# Editing a nanobody against a VOC domain-containing protein

The target is a protein containing a VOC (vicinal oxygen chelate) domain. Its site combines helical surfaces with neighbouring strands and loops, and the binder is a 120-residue nanobody. All structures and binding changes described here come from computational prediction, not measurement.

Target sequence: MEITRRITVFDAADLETESAFWASILGGTVEREDDWHTLLVDGSSQMGFQLAPDHVRPEWPDGTPQQIHLDLYVSDIAGAHAEALALGARLLQAADDLSSPEGFQVYADPAGHPFCLCWG

Starting nanobody sequence: DVQLVESGGGLVQPGGSLRLSCAASGDTSSIVVMGWYRQAPGKQRELVATINDEGYTYYADSVKGRFTISRDNAKNTVYLQMNSLRPEDTAVYYCNARAEEDSYYNATYWGQGTLVTVSS

Co-folded model of the target and the binder:
Amino acid sequence: MEITRRITVFDAADLETESAFWASILGGTVEREDDWHTLLVDGSSQMGFQLAPDHVRPEWPDGTPQQIHLDLYVSDIAGAHAEALALGARLLQAADDLSSPEGFQVYADPAGHPFCLCWG
Amino acid sequence: DVQLVESGGGLVQPGGSLRLSCAASGDTSSIVVMGWYRQAPGKQRELVATINDEGYTYYADSVKGRFTISRDNAKNTVYLQMNSLRPEDTAVYYCNARAEEDSYYNATYWGQGTLVTVSS
């Protein structure tokens, strides 16, 4: 099997909010269709957003078991944290110590999908 | 439910200033983030600025240093101060709010838009 491209796809009831969030996080541009958005970063498709009008925000960690998430490694966790919150993320679980040489924090994106900001 | 009422759009010369207002009413305690989007003729809608319920702010690169988003919690109103306006800032500006109304549903609210024209 030769895979020529790989795209992670998120379901959302509000494509505009979800794709705009990830475009800002990853530094990209959005191509829009009525029921699908594509995020391009450096001219390459990186993420897709599929319209799911009945999408229900996941409950984490105590709801339906998580199936998949993104880990995003950042060089400045304090700056990345502030930017993610300003863009509409919610902190789900804080790290014990942000001065540690490595760690992670768990967030919900605007549609409720859990993701991590990681360092180290 | 949340209702958004926009004001402050108009015609201004290059280098001028405008202040947009977006008053939120209804169940405003569920609002996580408010912000401004804009859509220029023939272009896709783009995120301009956001402010979350803790006061964290985000600005698109195209408006950093010229636009300031602020919030008056007592009035449930978000402002966009637009300084040093350029012809490329010409667009319909939309207020947006995302609310977490219960553990299962996100709701997104849009204003009707206010036209900003920057022209001599």

Numbering is sequential along each chain rather than following an antibody scheme. Initially, the binder's CDR2 loop lies along target helix residues A82 to L87, and its CDR3 loop reaches target D14, T17, R57 and P110. Binder D53 and E100 form salt bridges with target R90. Each trial edits the current lead, the best design so far.

## 1. Y58P, N96H and R98H

The variant carrying Y58P, N96H and R98H is predicted to associate far less readily than the starting design, which remains the current lead. No reliable pose emerges. Binder Y58 originally rests against target S24, E83 and L87, while N96 has no stable contact. Binder R98 touches target T17 and P110 and hydrogen-bonds to the G88 backbone. Two contact residues change together, so the cause is unresolved.

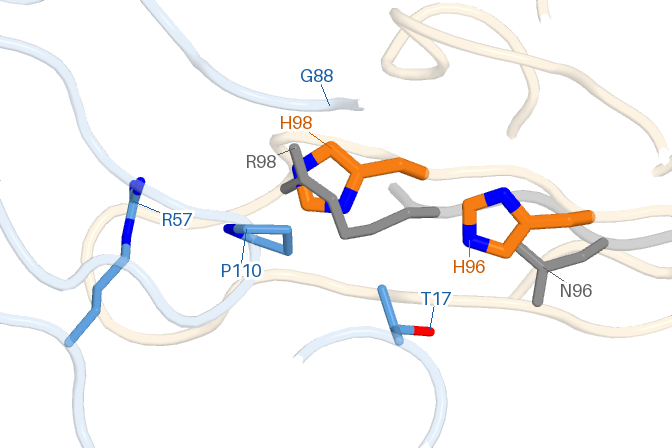
Binder edits R98H and N96H near target T17, R57, G88 and P110, with old side chains in gray, new ones in orange and target residues in blue. These views use one predicted model apiece and draw its polar contacts as dashes; some don't hold up in repeat predictions, and the text doesn't count them.

## 2. N106L

The predicted effect of N106L, in CDR3, is to strengthen binding, and the variant becomes the current lead. The asparagine hydrogen-bonds to target R57 and the P110 backbone. Leucine instead packs against target G88 and P110, keeping a main-chain hydrogen bond to P110. Binder Y105 gains contact with target A111, while binder R98, E100 and T108 lose their links to target P110, R90 and D14, respectively. Nonpolar packing beside the proline appears to outweigh these losses.

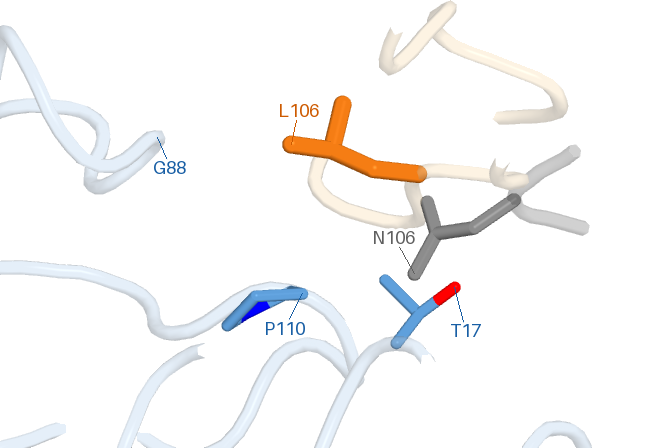
N106L near target T17, G88 and P110, with the old binder laid onto the new pose.

## 3. Y56N and R98I

Y56N with R98I likely makes a looser binder than the current lead and is not kept. In CDR2, the smaller asparagine retains the tyrosine's contacts with target A82, L85 and A86 but no longer reaches H81. Binder position 98 trades a hydrogen bond to the target L87 backbone for packing on T17. Binder V32 and D53 also disengage from target R90, and binder Y105 from target A111. Either edit could be responsible.

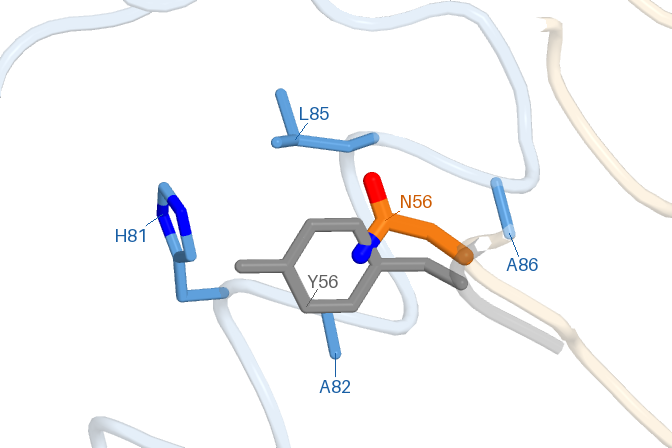
Y56N beside target H81, A82, L85 and A86.

## 4. Y56L, Y58R and Y105H

Against the current lead, Y56L, Y58R and Y105H are predicted to leave a much poorer binder and are discarded. The variant has no dependable pose. In the lead, binder Y56 and Y58 cover the target helix between H81 and L87, while Y105 hydrogen-bonds to target H55 and touches A111. Replacing all three tyrosines plausibly removes too much broad packing surface.

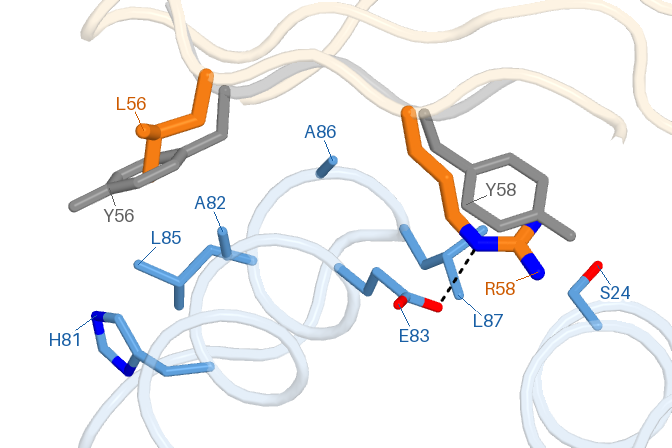
Y58R and Y56L near target S24, H81, A82, E83, L85, A86 and L87.

## 5. T50S

The T50S variant is expected to associate about as readily as the current lead, which stays in place. In CDR2, both threonine and serine hydrogen-bond to the backbone of target A86. Contacts shift elsewhere, with binder R98 gaining target T17 and binder S103 losing target R57. The result suggests that the hydroxyl does the work and the methyl group is dispensable.

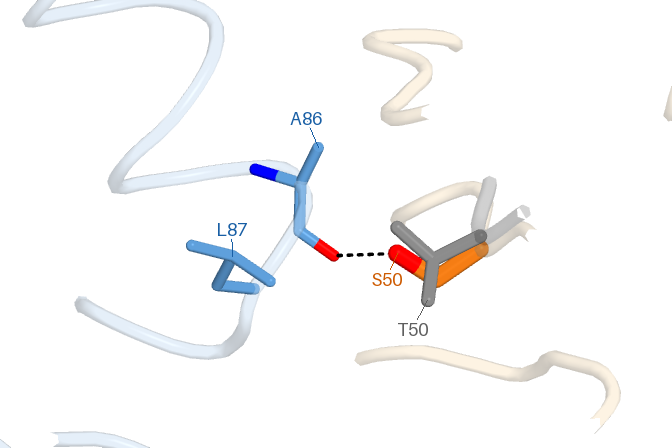
T50S beside target A86 and L87.

## 6. V33A

The modelled effect of V33A is to weaken binding sharply, so valine stays. This CDR1 residue only grazes target A86 and G88, yet the alanine variant has no trustworthy pose. Such light contact does not explain the loss. Valine may instead support the surrounding binder loops.

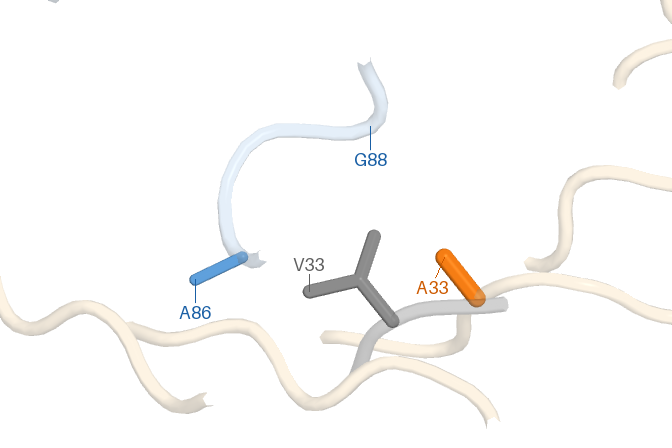
V33A near target A86 and G88.

## 7. Y56A, R98T and Y104F

Y56A, R98T and Y104F together likely make a far looser binder, and the current lead stands. The complex cannot be placed with confidence. Alanine removes the binder ring that covers target H81, A82, L85 and A86, and threonine replaces the arginine bonded to the target L87 backbone. Binder Y104 packs against target L92 and A108 and shares a main-chain hydrogen bond with G112. Phenylalanine removes only its hydroxyl, but that effect is not isolated.

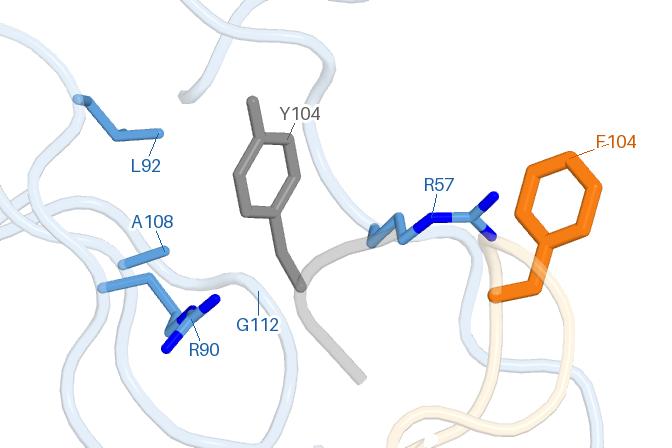
Y104F near target R57, R90, L92, A108 and G112, with the variant laid onto the earlier design's pose.

## 8. Y58T and S103A

Relative to the current lead, Y58T with S103A is predicted to leave binding essentially unchanged, and neither is kept. Threonine touches target A86 and L87, where tyrosine touches E83 and L87, so a ring seems unnecessary at binder position 58. Binder position 103 hydrogen-bonds to target R57 through its backbone, which alanine does just as serine does.

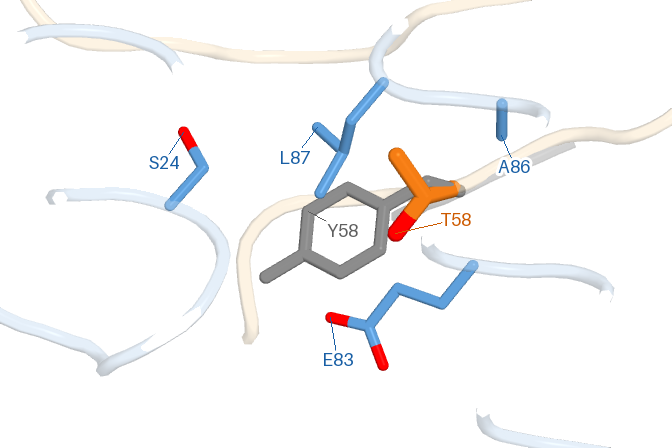
Y58T near target S24, E83, A86 and L87.

## 9. R98F, S103D and A107T

With R98F, S103D and A107T, the binder is predicted to associate more readily and becomes the current lead. Phenylalanine exchanges the arginine's hydrogen bond to the target L87 backbone for packing against T17 and G88. Binder D103 keeps the backbone bond to target R57. Binder T107 has no lasting contact, where alanine brushes target D14 and T17. A flat ring plausibly suits the surface beside a glycine, though the gain belongs to the three edits jointly.

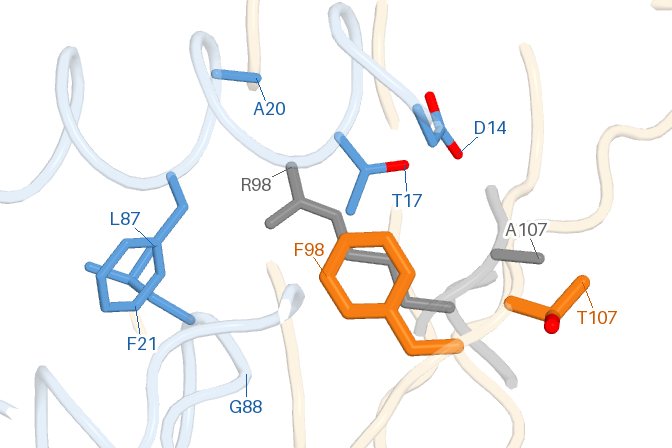
R98F and A107T near target D14, T17, A20, F21, L87 and G88.

## 10. T50E and E54D

The computed effect of T50E with E54D is a large weakening of binding, and both are dropped. The binder adopts a different pose, in which its E50 touches target L98 and the hydrogen bond to the A86 backbone is gone. Binder position 54 loses its faint contact with target L85. A charged glutamate cannot donate a hydrogen bond as threonine and serine do, making T50E the likelier cause.

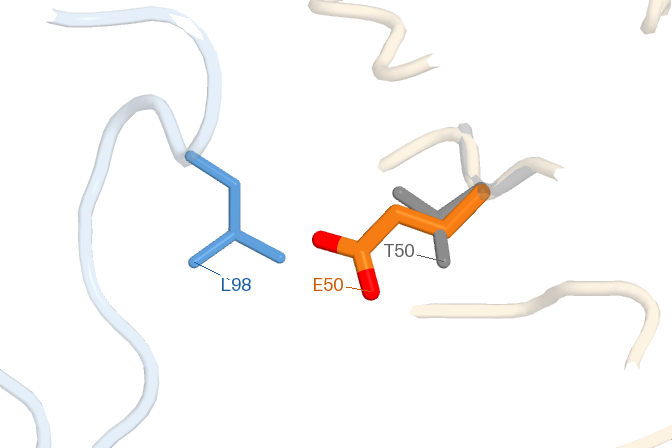
T50E and target L98, with the old binder laid onto the new pose.

## 11. T50I, D103P and L106F

T50I, D103P and L106F likely make a much looser binder than the current lead and are not retained. No convincing pose is found. Isoleucine lacks the hydroxyl that bonds to target A86. Proline constrains the binder backbone where it bonds to target R57, and phenylalanine adds bulk where leucine meets target G88 and P110. Any of these could disrupt the fit.

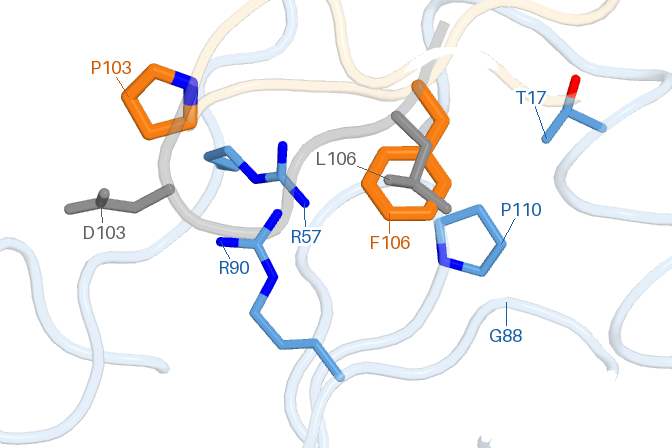
L106F and D103P near target T17, R57, G88, R90 and P110.

## 12. Y104K

Compared with the current lead, Y104K is predicted to give a poorer binder, so tyrosine stays. The tyrosine packs against target R90, L92, A108 and G112 and hydrogen-bonds to the P58 backbone, whereas lysine touches only R57. A flexible, positive side chain appears ill suited to a partly nonpolar patch flanked by arginines.

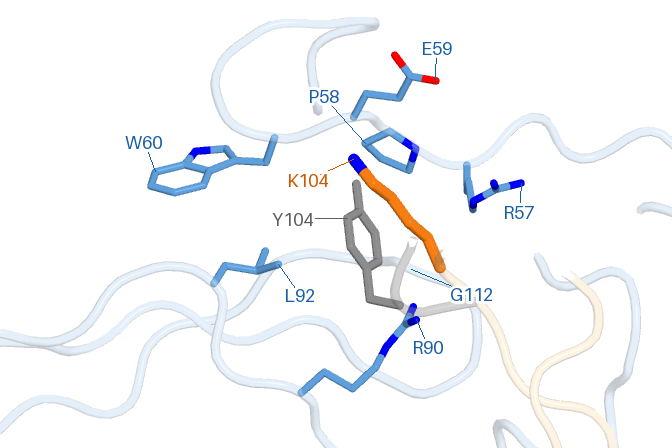
Y104K near target R57, P58, W60, R90, L92 and G112.

## 13. E100G and Y105N

The variant with E100G and Y105N is expected to associate more readily and becomes the current lead. Glycine gives up the salt bridge that binder E100 makes with target R90 in the preceding lead. Binder D103 takes over that role, leaving its backbone bond to target R57. Asparagine replaces the tyrosine's packing on target R57 and A111 with a main-chain hydrogen bond to P110. Binder F98 also gains target P110, while binder L106 loses target G88. The smaller residues may let CDR3 settle more favorably, but their contributions are not separated.

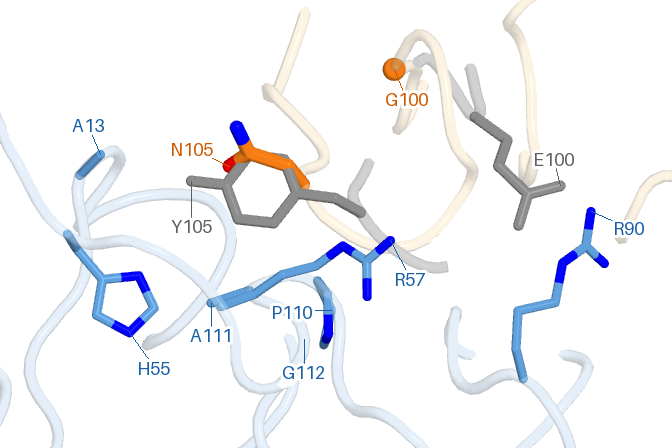
Y105N and E100G near target H55, R57, R90, P110, A111 and G112.

## 14. Y104M and T107R

The predicted effect of Y104M with T107R is to weaken binding greatly, and the current lead holds. Methionine touches target R57, A108 and G112 but lacks the tyrosine's packing on R90 and L92 and its main-chain bond to G112. The new arginine and the backbone of binder T108 engage target D14, while binder F98 loses target P110. As with lysine, losing the ring may be costly, although T107R could contribute.

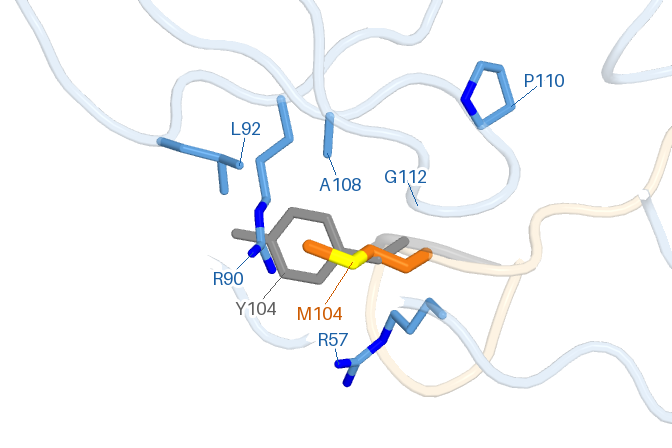
Y104M near target R57, R90, L92, A108, P110 and G112.

## 15. E54Y, Y104K and N105Y

E54Y, Y104K and N105Y likely make a far looser binder than the current lead and are set aside. The variant settles into no reliable pose. In the lead, binder E54 only skims target L85 and R90, while Y104 and N105 hold the target backbone at G112 and P110. Y104K is a suspect, being unfavorable alone in trial 12, and the returning bulk at position 105 may compound it.

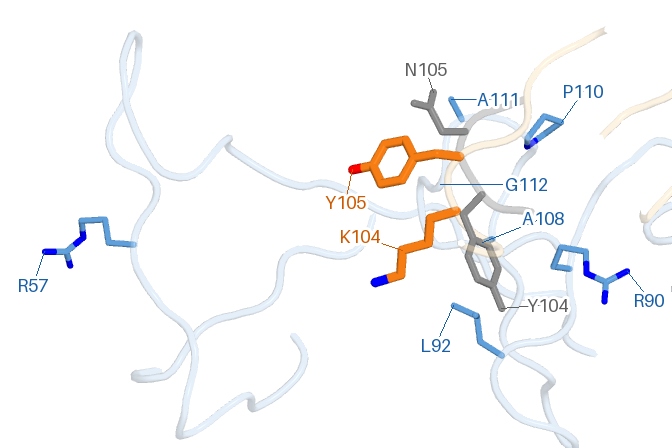
Y104K and N105Y near target R57, R90, L92, A108, P110, A111 and G112.

## 16. E54Y

Against the current lead, E54Y alone is predicted to leave binding about the same and is not adopted. Glutamate lightly touches target L85 and R90, and tyrosine only brushes R90. This CDR2 position appears peripheral, which points to the CDR3 edits as the source of the loss in trial 15.

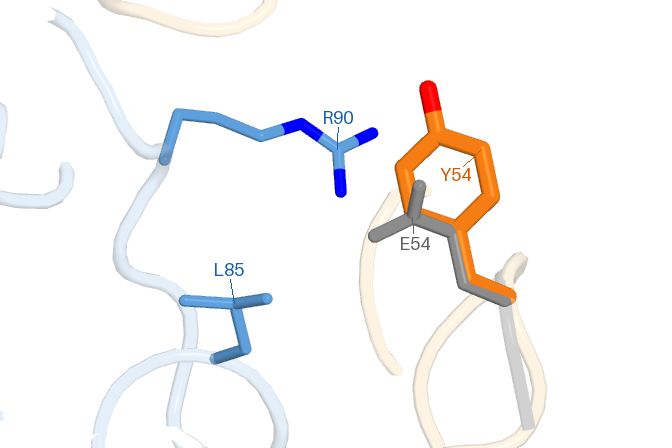
E54Y near target L85 and R90.

## The resulting design

The best design comes from trial 13 and carries R98F, E100G, S103D, Y105N, N106L and A107T. It is predicted to bind far better than the start, with moderate confidence in the modelled interface.

Final nanobody sequence: DVQLVESGGGLVQPGGSLRLSCAASGDTSSIVVMGWYRQAPGKQRELVATINDEGYTYYADSVKGRFTISRDNAKNTVYLQMNSLRPEDTAVYYCNAFAGEDDYNLTTYWGQGTLVTVSS

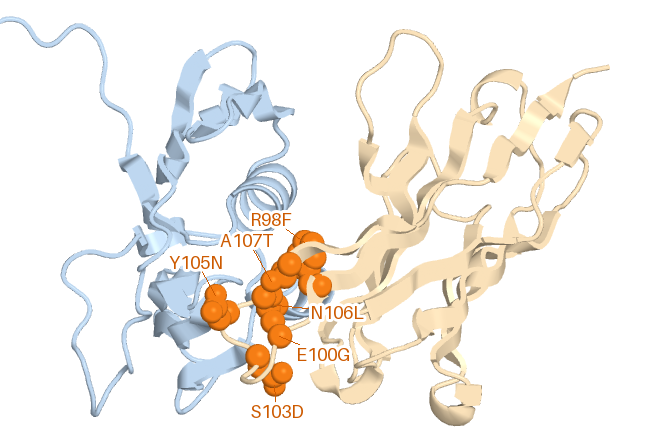
The whole final complex, with the target in pale blue, the binder in pale orange and side chains that differ from the start as orange spheres.

## What the predictions favor

Along the target's A82 to L87 helix, the predictions favor a small hydroxyl side chain at binder position 50, supported by N52 bonding to the target L85 backbone. Tyrosine is the best-supported choice at binder position 56, although it is only ever replaced alongside other edits. Position 58 appears to accept threonine and position 54 tyrosine, but V33 should stay despite its modest contact.

Around target T17 and P110, the favored binder has nonpolar F98 and L106, with T108 hydrogen-bonding to target T17. Binder residues 104 to 106 bond through their main chain to target G112 and P110, and the Y104 ring covers target R57, R90, L92 and A108. Acidic residues meet the target's arginines, with binder D53 and D103 at R90 and binder D102 at R57. Small residues at binder positions 100 and 105 are favored as a pair.

The clearest edits to avoid are V33A and Y104K. Evidence from combined edits also argues against methionine at binder position 104, loss of the hydroxyl at 50 and proline at 58 or 103.